# Mutating an antibody Fv against a ClpS core domain protein

The target is an adaptor protein from *Amycolatopsis* containing a ClpS core domain; the sequence used may cover just one domain.

Target: MEAERHWAVVVHNDDANTHAGVAYVVGRVFGLPVDRGFEFADDVHESGSSVLTWCSTQDTAEDLVARLQVHGLHATVGIPS

Starting Fv: VH: EVQLVESGGGVVQPGGSLRLSCAASGFTISSYRMHWVRQAPGKGLEWVSVISASGSRKYYADSVKGRFSISRDDSKNSLYLQMNSLRTEDTALYYCAKQVKLKINGYEVDESGIDVWGQGTTVTVSS VL: QSVLTQPPSASGTPGQRVTISCSGSSSNFGLFWVNWYQQLPGTAPKLLIYSDFLRPSGVPDRFSGSKSGTSASLAISGLQSEDEADYYCAAWEGILDSVFGGGTKLTVL

The site spans an acidic helical face (E39, D42, D43, E46) and neighbouring strands and loops, including V10, V51 and W54. Antibody residues are marked HC (heavy chain) or LC (light chain), and unmarked residues are the target's. Numbering is sequential along each chain.

All structures and binding changes here are computed, not observed. Each mutant is compared with the parent, the best design up to that point.

## 1. HC N105D, LC W33F, LC I95F

HC N105, in CDR-H3, hydrogen-bonds to the V77 backbone. LC W33 lies against T53 and W54, and LC I95 grazes E39.

Predicted affinity rises, and this mutant becomes the parent. HC D105 loses the hydrogen bond, LC F33 keeps W54, and LC F95 only brushes E39 and D43. The smaller ring may fit better beside W54, but the contacts do not explain the gain.

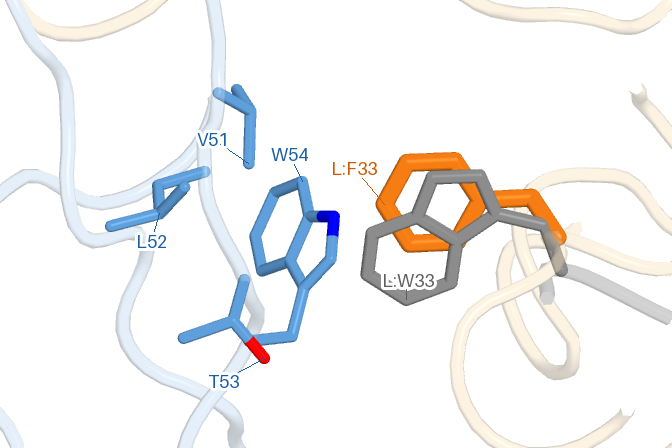
LC W33F beside target V51, L52, T53 and W54, with the old side chain gray, the new one orange and target residues blue. Here and below, any dashes link polar atoms that lie close in one sampled model; some don't hold up in repeat predictions, and the text doesn't count them.

## 2. HC D105E, HC D110R

HC D105 skims V77, G78, I79 and S81, while HC D110 hydrogen-bonds to S47.

The predicted effect is negative. HC E105 reaches G78 and bonds to the I79 backbone. HC R110 gives up S47 and rests against D43 without forming a salt bridge. Nearby, HC S54 loses its bond to E46 and HC R57 switches from D43 to D42, so the arginine may unsettle this polar network.

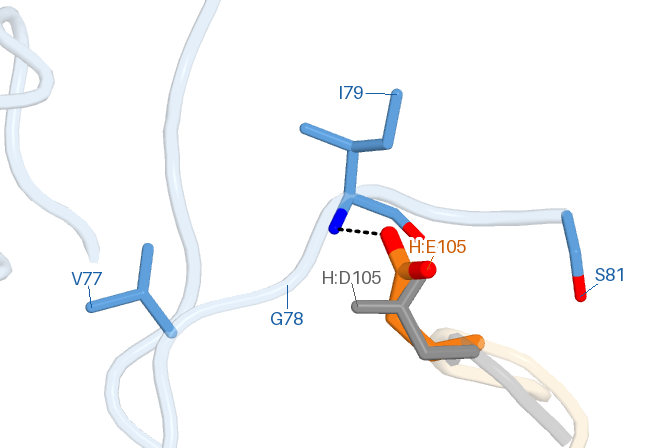
HC D105E with target V77, G78, I79 and S81.

## 3. HC S54T, LC N28T, LC S51L

HC S54, in CDR-H2, hydrogen-bonds to E46. LC N28 lightly touches P33, as LC S51 does W54.

These mutations are predicted to diminish binding. HC T54 preserves the bond, but LC T28 falls out of contact. LC L51 meets W54 as LC L54 loses it, suggesting that the added leucine merely displaces a neighbour.

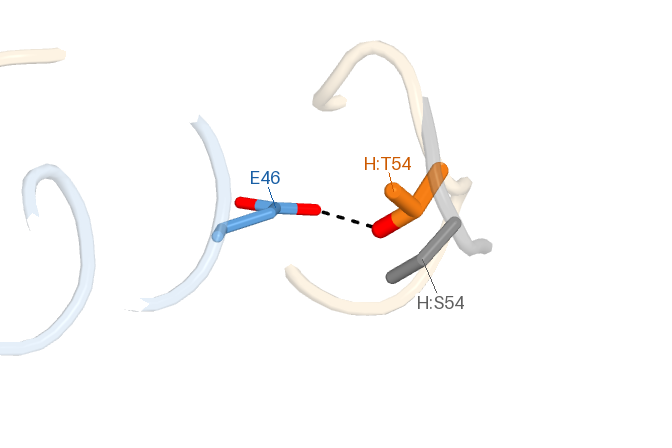
HC S54T next to target E46.

## 4. HC D105E, LC F53I, LC L54R

HC D105 sits loosely by G78 and I79. In CDR-L2, LC F53 contacts H6 and W54, and LC L54 also leans on W54.

Predicted affinity falls. HC E105 again bonds to the I79 backbone, and LC R54 lies against W54 and P80. However, both LC I53 and HC L102 lack contact with W54. Thinner hydrophobic cover on this tryptophan is a plausible cost.

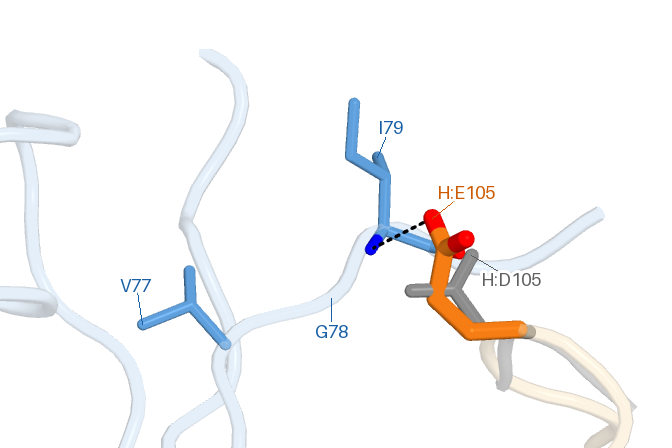
HC D105E beside target V77, G78 and I79.

## 5. HC S54A, HC D110T, LC F53K

HC S54 and HC D110 hydrogen-bond to E46 and S47 respectively, and LC F53 spans H6 and W54.

The combination is predicted to be very harmful. HC A54 holds E46 only through its backbone, HC T110 loses the S47 bond, and LC K53 keeps only H6. LC S51 gains a hydrogen bond to W54, but that probably cannot offset weakening several separate patches.

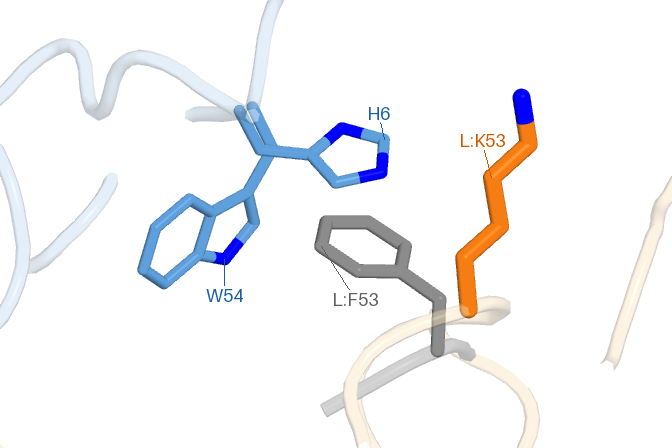
LC F53K with target H6 and W54.

## 6. HC S31D, HC V109I

HC S31, in CDR-H1, has no lasting contact with the target. HC V109, in CDR-H3, rests on S49 and V51.

Predicted affinity increases, making this the new parent. HC I109 covers S50 as well, though HC I104 loses A8. HC D31 stays out of contact. Isoleucine's extra carbon may fill the space over the strand better, but neither mutation is tested alone.

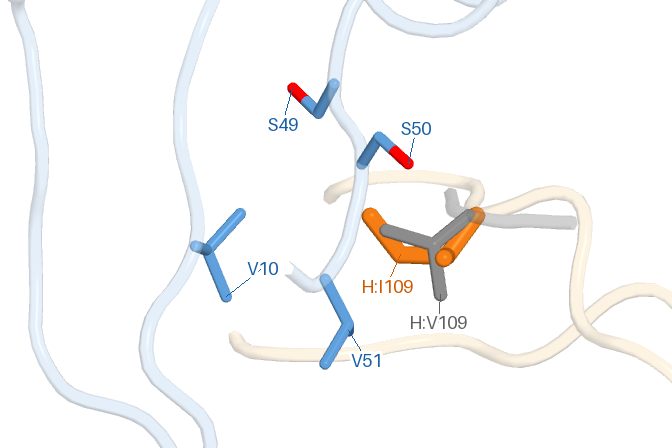
HC V109I among target V10, S49, S50 and V51.

## 7. LC L31K, LC P56A, LC L96F

LC L31, in CDR-L1, nestles against F30 and L32. LC P56 makes no consistent contact, and LC L96 lies against E39.

Predicted affinity drops sharply. The complex cannot be modelled reliably, so the new contacts are unknown. One possible cause is the lysine's charge, which would be costly to bury against nonpolar F30 and L32.

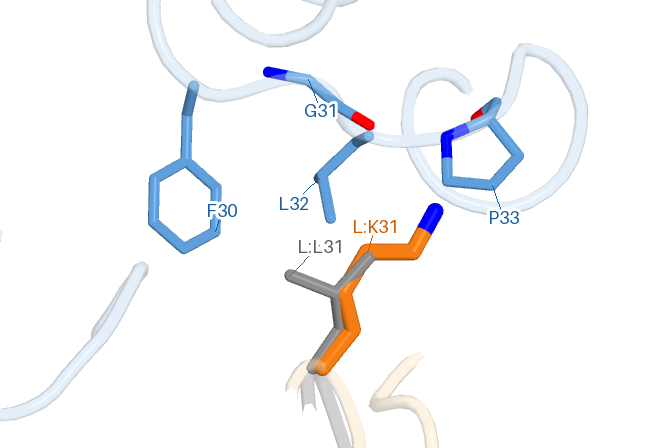
LC L31K, overlaid on the parent's pose, near target F30, G31, L32 and P33.

## 8. HC R57N, HC Y107I, LC L31K

HC R57 lies along D42 and forms salt bridges with D43 and E46. HC Y107 contacts H12, and LC L31 contacts F30 and L32.

The predicted effect is strongly negative, and no dependable pose emerges. Losing a positive charge at the acidic helix, losing a ring at H12 and charging a nonpolar contact could each contribute.

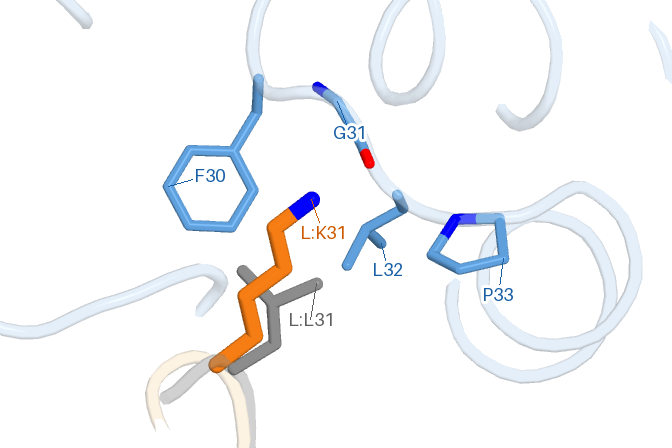
LC L31K placed in the parent's pose, with target F30, G31, L32 and P33.

## 9. HC S52D, HC R57Y, HC D105G

HC S52 hydrogen-bonds to E46, HC R57 pairs with D43 and E46, and HC D105 lies at the edge of the G78 region.

This mutant is predicted to diminish binding greatly, and its placement is uncertain. Aspartate would put a negative charge beside E46 just as the compensating arginine disappears, making repulsion a likely factor. Glycine may also loosen CDR-H3.

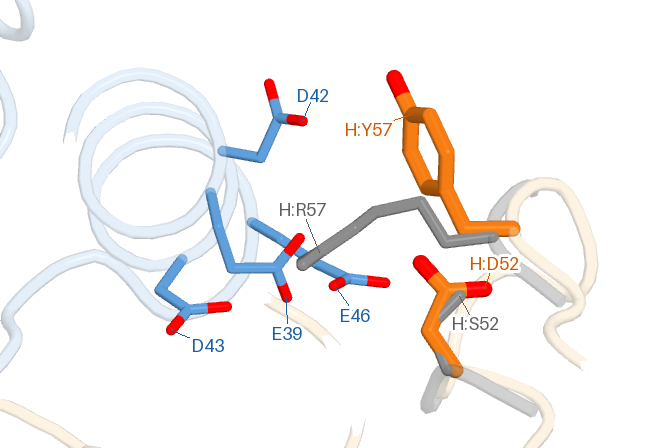
HC R57Y and HC S52D, superimposed on the parent's pose, with target E39, D42, D43 and E46.

## 10. HC R33D, LC F32Q, LC D97Y

HC R33 forms a salt bridge with D43. LC F32 lies against R36, which also pairs with LC D97.

Predicted affinity decreases steeply, with no trustworthy structure to inspect. Broken charge complementarity is the likely reason: HC D33 would face another acid, while R36 would lose both an acidic partner and an aromatic neighbour.

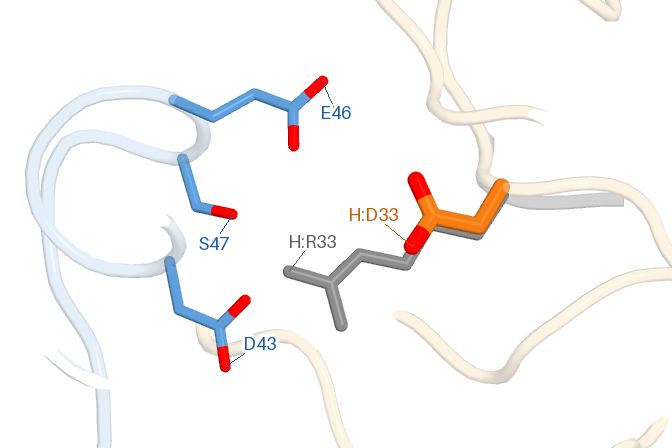
HC R33D, set into the parent's pose, near target D43, E46 and S47.

## 11. HC Y107I, LC L31K

HC Y107 sits against H12, and LC L31 against F30 and L32.

The pair is predicted to be severely harmful, again leaving the pose unresolved. These mutations therefore suffice for a large loss without the HC R57N of mutant 8. Suspicion falls on the lysine, shared with mutant 7, although the tyrosine may matter too.

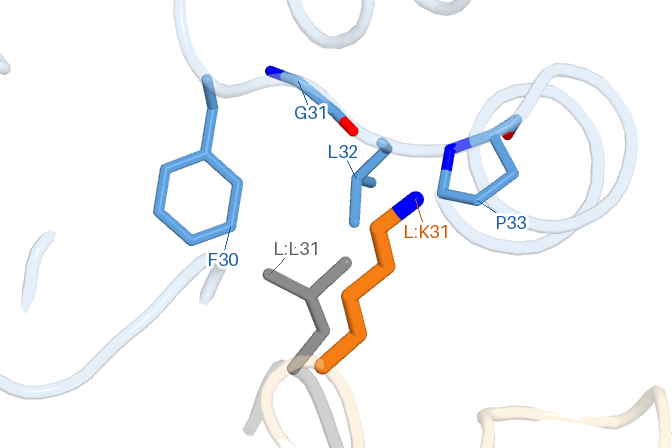
LC L31K mapped onto the parent's pose beside target F30, G31, L32 and P33.

## 12. HC S52A, HC S56Q, LC F53M

HC S52 hydrogen-bonds to E46, which HC S56 only grazes. LC F53 touches H6 and W54.

Predicted affinity decreases. HC A52 has no hydroxyl to offer E46, and HC Q56 loses contact. LC M53 keeps both neighbours, while LC E93 exchanges its R36 salt bridge for a backbone hydrogen bond. The lost polar interactions may account for the decline.

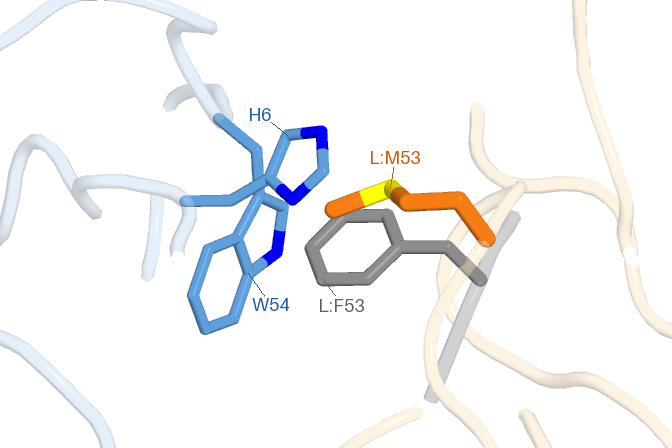
LC F53M alongside target H6 and W54.

## 13. LC N28F, LC L31I, LC F95P

LC N28 brushes P33, LC L31 contacts F30 and L32, and LC F95 skims E39 and D43.

The changes are predicted to be harmful. LC F28 settles against P33 and LC P95 against D35 and E39, but LC I31 retains only F30. LC E93 and LC D97 both lose their salt bridges to R36, perhaps because proline reshapes CDR-L3 between them.

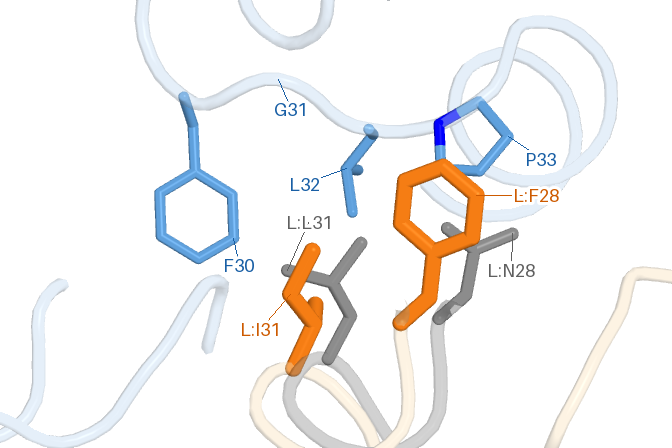
LC L31I and LC N28F with target F30, G31, L32 and P33.

## 14. HC R57N, LC L96F

HC R57 contacts D42 and bridges to D43 and E46, while LC L96 rests on E39.

Predicted affinity falls a long way. HC N57 just reaches E46, and its predecessor's salt bridges are gone. LC F96 spreads across E39, D42 and D43. A nonpolar ring is probably a poor substitute for arginine among these carboxylates.

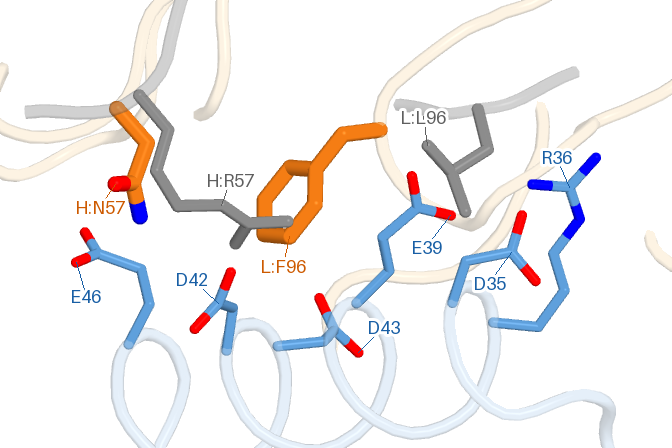
HC R57N and LC L96F facing target D35, R36, E39, D42, D43 and E46.

## 15. HC A53T, LC L31K

HC A53 makes slight contact with E46, and LC L31 lies on F30 and L32.

The predicted effect is heavily negative, and the binding mode cannot be established. Every mutant carrying LC K31 behaves this way despite differing companion mutations. That implicates the lysine, though it is never tested alone.

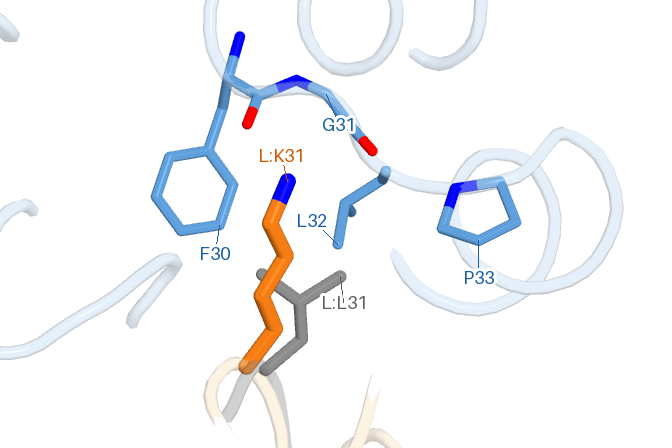
LC L31K laid over the parent's pose, with target F30, G31, L32 and P33.

## 16. HC S52Y, HC S54Y, HC D110N

HC S52 and HC S54 both hydrogen-bond to E46, and HC D110 to S47.

The mutant is predicted to diminish binding. HC N110 keeps its bond, but HC Y52 merely leans on E46 and HC Y54 loses contact. The salt bridges from HC R57 to D43 and LC E93 to R36 also disappear, though HC R57 gains one to D42. Tyrosine likely holds its hydroxyl too far out to replace serine here.

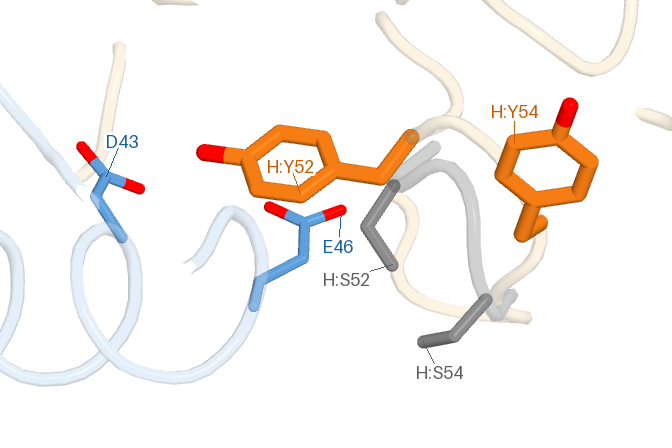
HC S52Y and HC S54Y near target D43 and E46.

## The final design

Mutant 6 is the best overall, carrying HC S31D, HC N105D, HC V109I, LC W33F and LC I95F. Its predicted affinity is far above that of the starting Fv, and the modelled interface is moderately confident.

Final Fv: VH: EVQLVESGGGVVQPGGSLRLSCAASGFTISDYRMHWVRQAPGKGLEWVSVISASGSRKYYADSVKGRFSISRDDSKNSLYLQMNSLRTEDTALYYCAKQVKLKIDGYEIDESGIDVWGQGTTVTVSS VL: QSVLTQPPSASGTPGQRVTISCSGSSSNFGLFFVNWYQQLPGTAPKLLIYSDFLRPSGVPDRFSGSKSGTSASLAISGLQSEDEADYYCAAWEGFLDSVFGGGTKLTVL

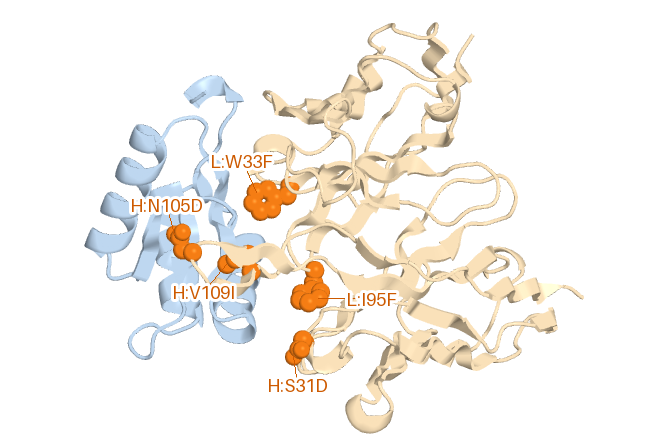
The final complex, with the target pale blue, the Fv pale orange and side chains that differ from the start shown as orange spheres.

## What this target wants

Since mutations always come in groups, preferences at single positions are inferences.

At the acidic helix, the predictions favor arginines at HC 33 and HC 57 for D43 and E46, with small hydroxyls at HC 52 and HC 54 for E46. HC D110 supplies a hydrogen bond to S47. Basic R36 calls for acids at LC 93 and LC 97, with LC F32 alongside.

Around W54, they favor nonpolar cover from HC L102, HC I104, LC F33, LC F53 and LC L54. HC I109 suits the S49–V51 strand, HC Y107 sits against H12, and HC K103 anchors its backbone to S81. F30 and L32 appear best served by leucine at LC 31.

The predictions argue against lysine at LC 31, removing the arginines or placing acids in the positions that grip D43 and E46, and bulky replacements for the E46-binding serines. Extra contacts, like those of HC E105 or LC F96, bring no predicted gain in mutants that also give up established ones.